# A nanobody against a nitrate transporter ATPase

This site mixes greasy side chains, such as methionine and isoleucine, with polar side chains and backbone groups, spread over helices and neighbouring loops. A binder has to cover the greasy parts while offering hydrogen bonds to the polar groups it shields from water.

The target comes from the ATPase subunits C and D of a bacterial nitrate ABC transporter: MSSFVEIKGIEKEFNLQDGNKNIVLKEINLDIKQGDFISLIGHSGCGKSTLLNIVAGLEKPTEGSVKVDGQLVKQPFRDRMVVFQNYSLLPWLTAWENIALFVNKAMPRKSTHERNQIIASHLEMVGLKDAANKKPSQLSGGMKQRVALARALAIQPKLLLLDEPFGALDALTRGSLQIELMRICNICHITTIMVTHDIDEALLLSDQVVMLNNGPAATIGQVLDVPLEHPRSIDMMNDPKYHVLRHEMMQFLQNQERAKYSQV

The starting binder is a nanobody of 114 residues: QVQLVESGGGLVQAEGSLRLSCLVSGDYGTIFAEGWYRQAPGKQREFVARILVGGGTGYADSVRGRFTISKDNSKKTLYLQMGSLQPEDTAVYYCRLDSSGIYWGQGTQVTVSS

Predicted structure:
Amino acid sequence: MSSFVEIKGIEKEFNLQDGNKNIVLKEINLDIKQGDFISLIGHSGCGKSTLLNIVAGLEKPTEGSVKVDGQLVKQPFRDRMVVFQNYSLLPWLTAWENIALFVNKAMPRKSTHERNQIIASHLEMVGLKDAANKKPSQLSGGMKQRVALARALAIQPKLLLLDEPFGALDALTRGSLQIELMRICNICHITTIMVTHDIDEALLLSDQVVMLNNGPAATIGQVLDVPLEHPRSIDMMNDPKYHVLRHEMMQFLQNQERAKYSQV
Amino acid sequence: QVQLVESGGGLVQAEGSLRLSCLVSGDYGTIFAEGWYRQAPGKQREFVARILVGGGTGYADSVRGRFTISKDNSKKTLYLQMGSLQPEDTAVYYCRLDSSGIYWGQGTQVTVSS
Repeated sequence: MSSFVEIKGIEKEFNLQDGNKNIVLKEINLDIKQGDFISLIGHSGCGKSTLLNIVAGLEKPTEGSVKVDGQLVKQPFRDRMVVFQNYSLLPWLTAWENIALFVNKAMPRKSTHERNQIIASHLEMVGLKDAANKKPSQLSGGMKQRVALARALAIQPKLLLLDEPFGALDALTRGSLQIELMRICNICHITTIMVTHDIDEALLLSDQVVMLNNGPAATIGQVLDVPLEHPRSIDMMNDPKYHVLRHEMMQFLQNQERAKYSQV
Repeated sequence: QVQLVESGGGLVQAEGSLRLSCLVSGDYGTIFAEGWYRQAPGKQREFVARILVGGGTGYADSVRGRFTISKDNSKKTLYLQMGSLQPEDTAVYYCRLDSSGIYWGQGTQVTVSS
């Protein structure tokens, strides 16, 4: 029985000047169930974003393949939507128009009324019903991220890909958006892969945490199941399982740091 | 005031089929998603299938290819067509509506005999 997302034998090299090669990823294998939330964790430069981009179809692997819902990934497609840290909103378009651009292209056979209902529903889902006519310059960082999330979800992708989605936000705003993301993923039951460096964020949101070894030629170091009950909150810190999981993740990262310094 | 009423459960032999219905009524506001969940004896409630406001469907891996979710907006009814049923599918099946709130039906028993 095939998994919803199948990452098989992924290897990625980049050519450097004068024919040298930089092997970023080696022998990456990972199966993801539909509806699961997966975090990719590792030190800066270990290839987390490269793997995310390969899954998105934005980057071609040197070896191996990715399948989503039985379909081979060869190029970007609306089935796999990426939300970046920098929001990527078009600054001359309102929140509504940013979402409408994607919905109108993805759903040309739906009526204008149906498309407008989809846009309105997704703005309401992220709590921005009253901000529909504001342009990005009129939105807080948190509001911009909510628009970017609504835009990605409104075209109903099979896979949501998040690249450091909360990294530019203050702690209070980040916490609020993390809880909102959890709610939205539960409503949509959407398979999600998130790149993050934040251990507590990964434990808050994820069903599994995939920890990558340091590069070059990064491999999967450890896959950690996160059996904390939903809905999760800061109260999970009272669960002994949280501290065991957090310690394991910290220990992995510390061991990677020691390995980095012993590479002389 | 929002009500979800499931029907269509029952006893069926392995490899059989059933169709579940969920009639939705009341003032539920903006719909984000509608879905089916199930709970087997001694187990936690688990996701089965859902349909999003724009029509996109999603299925648990255990039922993908065997179950089909659909809805009829004119009848305000959500359906789950279950085929190739196995004893492991035995559970209480719940309808769920995600809108401004989360609403659950009372559940309908599905029993698959070996």

Numbering runs sequentially along each chain and follows no antibody scheme. All structures and mutation effects here are computed predictions, not measurements. Each mutation is made in the working design, meaning the best one so far.

## CDR2 and CDR1 beside the helices

Q: Which is predicted to bind more tightly, the R50→L design or the working design?

A: The working design, by a wide margin. In CDR2, the binder's R50 lies against target C188 and hydrogen-bonds to its backbone. Leucine is shorter and its side chain has no donor, which may explain why the variant finds no reliable placement on the target.

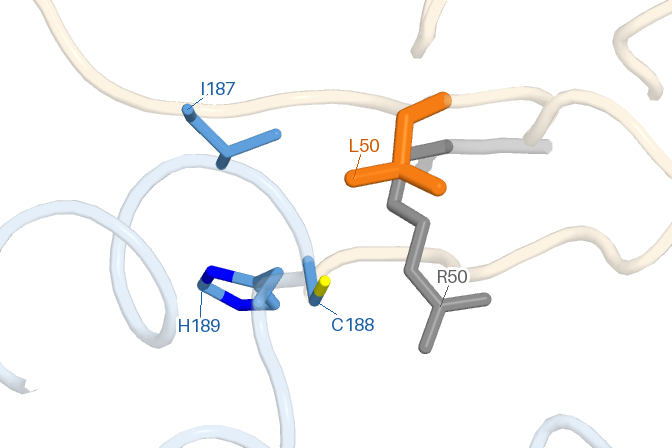
R50→L near target I187, C188 and H189, with the old side chain gray, the new one orange and target residues blue. In every panel, a dashed line is a polar contact in that particular model; the text goes by what most predictions agree on, which may be fewer bonds.

Q: If we make G54→N, do we lose predicted affinity?

A: Yes, it falls sharply. The backbone of G54, in CDR2, hydrogen-bonds to target K110, whereas with asparagine the docking becomes uncertain. The loop may need glycine's flexibility, or its small size, to make that approach.

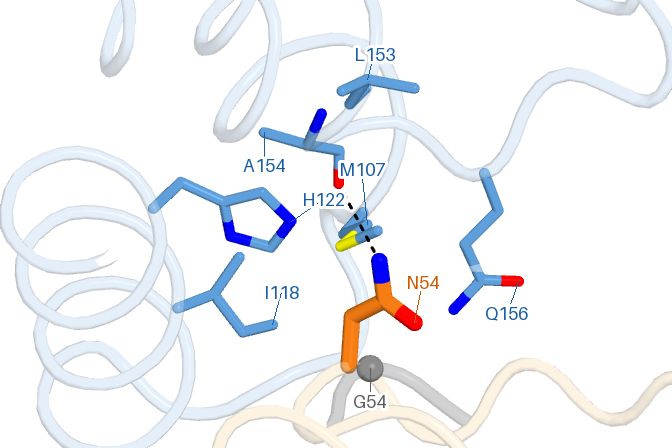
G54→N with target residues including I118, H122 and Q156.

Q: What's the verdict on F32→E?

A: Strongly unfavourable, with much weaker predicted binding. The CDR1 ring of F32 rests on target S121, E124, M125 and I187. Glutamate would bring a charge to this partly greasy patch, next to the like-charged E124, and no dependable complex emerges.

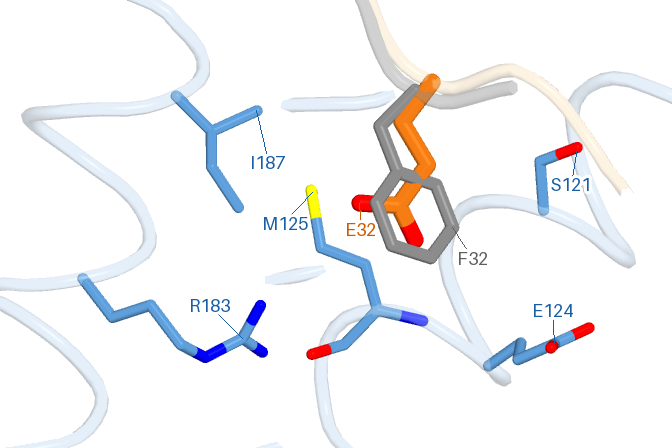
F32→E, laid onto the earlier design's pose, with target residues including E124, M125 and I187.

Q: Assume I31→T is introduced. Is binding predicted to drop?

A: Yes, it is predicted to drop. Either residue at this CDR1 position only grazes target S121, but the binder's neighbouring T30 stops resting against target E124. Isoleucine may help shape the loop, though its own contacts do not explain the loss.

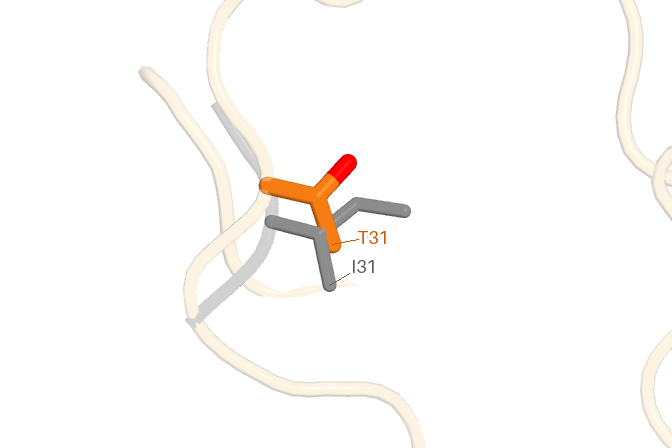
I31→T, with no target residue close enough to be drawn.

## CDR2 and the target's loops

Q: Is R50→M expected to enhance or reduce affinity?

A: It is expected to reduce it greatly. Methionine is long and flexible like arginine, but cannot donate the hydrogen bond to the backbone of target C188. The variant has no trustworthy bound arrangement, suggesting that reach is not enough without the charged, polar tip.

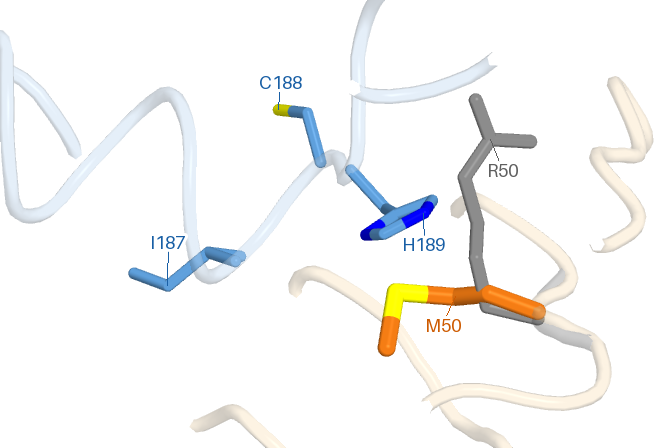
R50→M, laid onto the earlier design's pose, near target I187, C188 and H189.

Q: Compare G55→K with the working design: which is predicted to hold the target more tightly?

A: The working design, by far. The binder's G55 only brushes target Q156, and with lysine the nanobody cannot be placed with any certainty. Both flanking glycines hydrogen-bond to the target through their backbones, so a side chain here may crowd or reshape the turn.

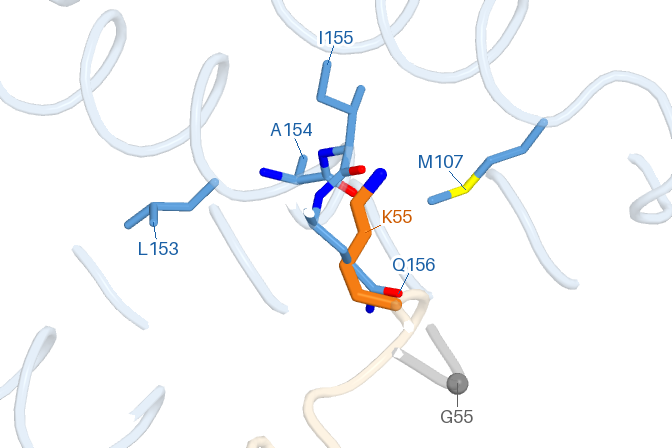
G55→K, laid onto the earlier design's pose, with target residues including A154, I155 and Q156.

Q: Does G58→Y cost us predicted affinity?

A: Yes, a great deal. G58, further along CDR2, makes only glancing contact with target Q34, and the tyrosine variant has no convincing docked position. There is probably too little room for a large, rigid ring.

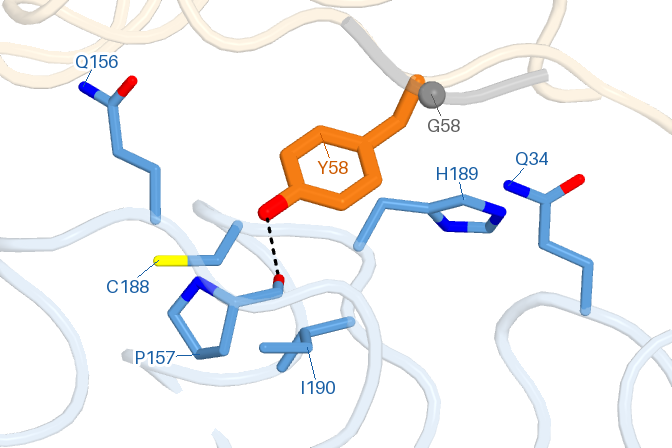
G58→Y with target residues including Q34, Q156 and H189.

## Around target I187, C188 and H189

Q: What's the verdict on D98→N?

A: Favourable: predicted binding improves, and this becomes the working design. Both residues at this CDR3 position lie against target I187, and the backbone of the binder's I31 gains a hydrogen bond to target S121. Asparagine keeps the shape of aspartate without its charge, so it plausibly costs less to shield from water beside a hydrophobic side chain.

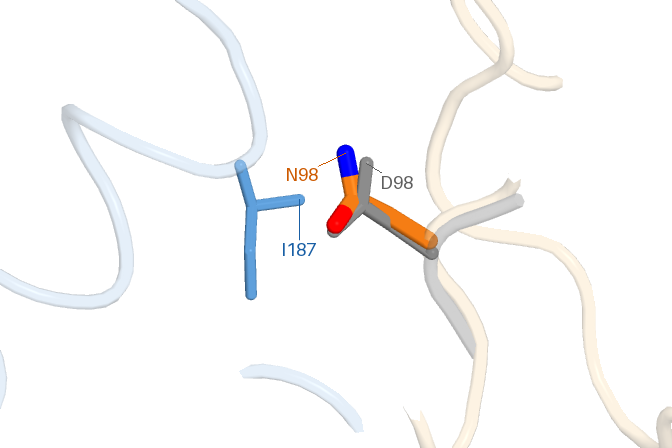
D98→N beside target I187.

Q: Suppose G58→K is introduced. Is binding predicted to drop?

A: Yes, a drop is predicted. Where glycine skims target Q34, lysine leans on target H189, which also gains a hydrogen bond from the binder's Y37. The binder's F32 picks up target H122 and C188, but T30 and F32 lose their packing against E124, and L52 leaves C188. Flexible lysine seems easier to accommodate than tyrosine, yet both results suggest that bulk here disturbs the fit.

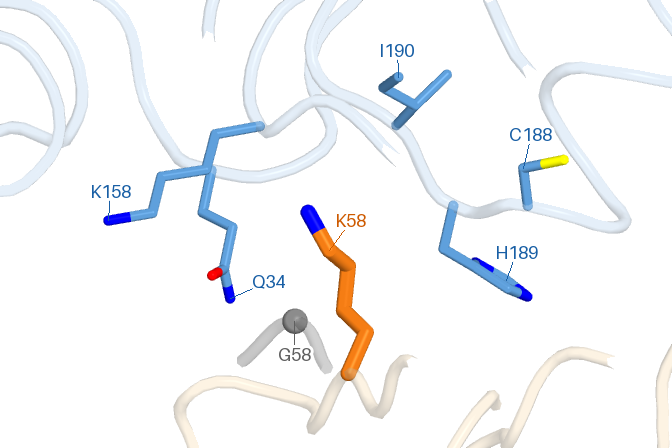
G58→K with target residues including Q34, C188 and H189.

Q: Is E34→M expected to be affinity-enhancing or affinity-reducing?

A: It is expected to be reducing. Neither residue at this CDR1 position touches the target consistently. Nearby, the binder's T30 loses its packing against target E124, and I31 its backbone hydrogen bond to S121. The effect looks indirect, perhaps through the way CDR1 is supported.

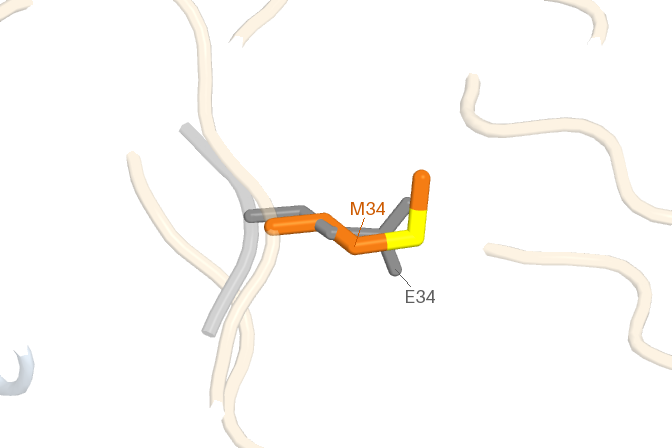
E34→M, with no target residue close enough to be drawn.

Q: Between F32→K and the working design, which is modelled as the tighter binder?

A: The working design, by a long way. The binder's F32 covers target E124, M125 and I187, while the lysine variant settles into no reliable complex. Lysine could in principle pair with E124, but both charges have now fared badly here, suggesting that the patch prefers a broad nonpolar surface.

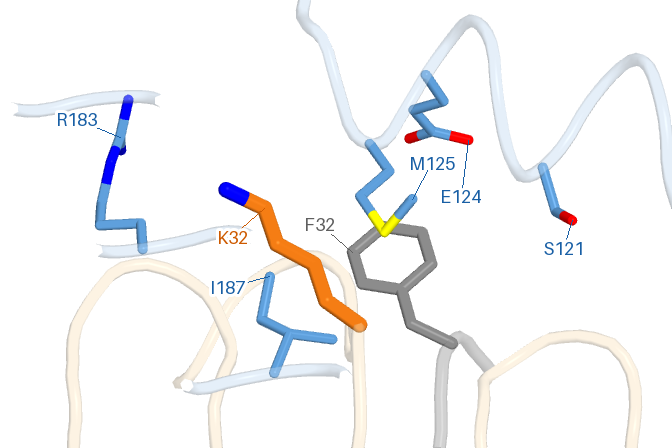
F32→K with target residues including E124, M125 and I187.

Q: If we make R50→F, does predicted affinity fall?

A: Yes, steeply. Phenylalanine offers a flat face but nothing to replace the binder arginine's hydrogen bond to the backbone of target C188, and its docking is doubtful. Branched, flexible and aromatic hydrophobes all fare alike, pointing to arginine's donor group or charge as what matters.

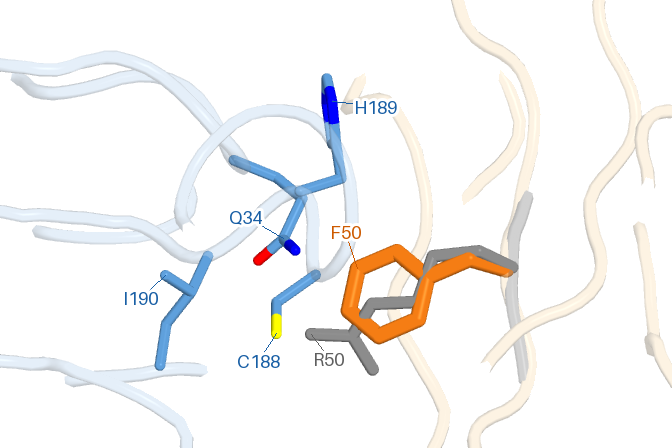
R50→F, laid onto the earlier design's pose, with target residues including C188 and H189.

## The CDR2 turn and CDR3

Q: What's the verdict on V53→Q?

A: Unfavourable, with weaker predicted binding. Valine in CDR2 sits against target S121, whereas glutamine hydrogen-bonds to it, and the binder's N98 gains a bond to the backbone of target I187. Meanwhile CDR1 loses the I31 bond to S121, the packing of T30 against E124 and that of F32 against I187. The new polar bonds apparently do not repay those losses.

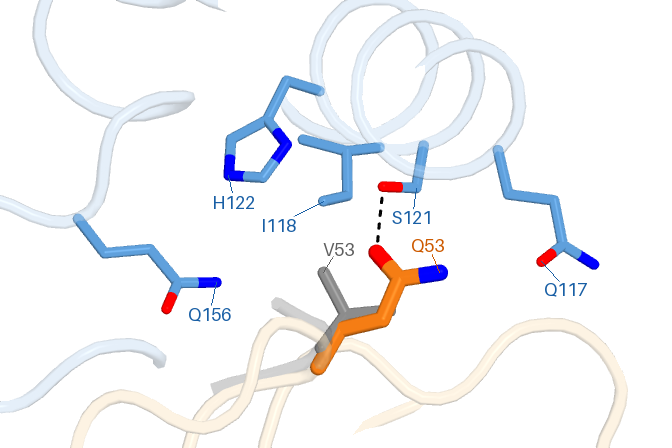
V53→Q with target residues including I118, S121 and H122.

Q: Assume G56→P is introduced. Is binding predicted to drop?

A: Yes, it is predicted to drop a long way. The backbone of the binder's G56 hydrogen-bonds to target Q156, while proline merely rests against it. The binder's T30 loses its hold on target S121 and E124, although F32 gains H122 and C188, and Q44 reaches E229. Proline lacks a backbone NH and stiffens the turn, and either could account for the result.

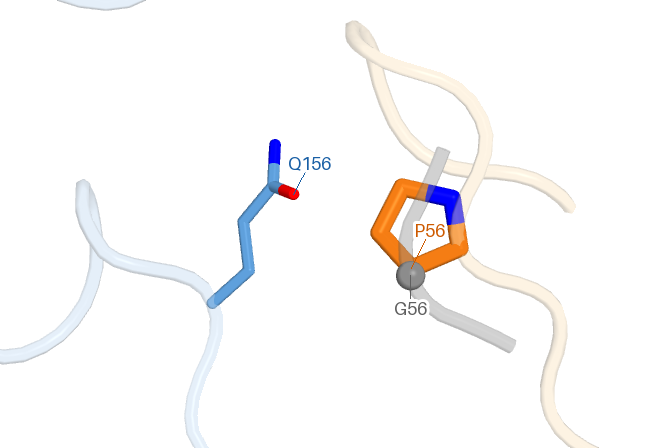
G56→P beside target Q156.

Q: Is I102→E expected to enhance or reduce affinity?

A: It is expected to enhance it, so this becomes the working design. Neither residue at this CDR3 position keeps a steady contact with the target. Elsewhere, the binder's F32 gains target H122 and C188 and V53 gains I118, while T30 lets go of E124 and I31 loses its bond to S121. Closer packing may help, but F32 makes the same gains in some weaker designs, so the contacts do not settle the cause.

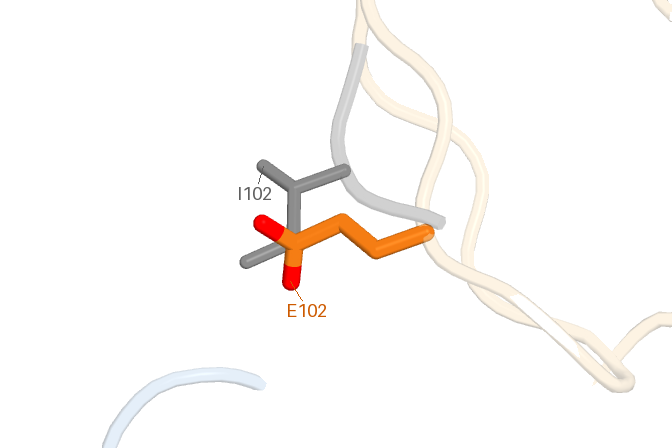
I102→E, with no target residue close enough to be drawn.

## What this target wants

The best design overall carries D98→N + I102→E. It is predicted to bind far better than the starting nanobody, with a confidently modelled interface.

Its sequence is: QVQLVESGGGLVQAEGSLRLSCLVSGDYGTIFAEGWYRQAPGKQREFVARILVGGGTGYADSVRGRFTISKDNSKKTLYLQMGSLQPEDTAVYYCRLNSSGEYWGQGTQVTVSS

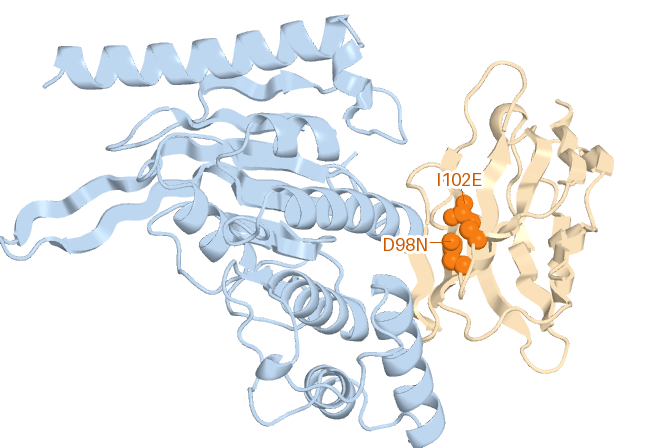
The whole final complex, with the target pale blue, the binder pale orange and the side chains that differ from the start as orange spheres.

The predictions favor a broad nonpolar side chain at binder position 32, where phenylalanine covers target S121, H122, M125, I187 and C188. They favor arginine at 50, bonded to the backbone of target C188, and compact valine at 53, against I118 and S121. Glycine is preferred at binder positions 54, 55, 56 and 58, with the backbones of G54 and G56 bonding to target K110 and Q156.

Beside target I187, neutral asparagine at binder position 98 is preferred to aspartate. Glutamate at 102 and 34 and isoleucine at 31 do better than the alternatives tried, despite little or no direct contact. The binder's T30, F47, L52 and R96 complete the interface, meeting target S121, H189, Q156 with C188, and N186 respectively, but their preferences are untested.

The predictions argue against a charge at binder position 32, a hydrophobe at 50, and bulk or rigidity in place of the CDR2 glycines. They also caution against adding a contact, as with glutamine at 53 or lysine at 58, at the expense of the surrounding fit.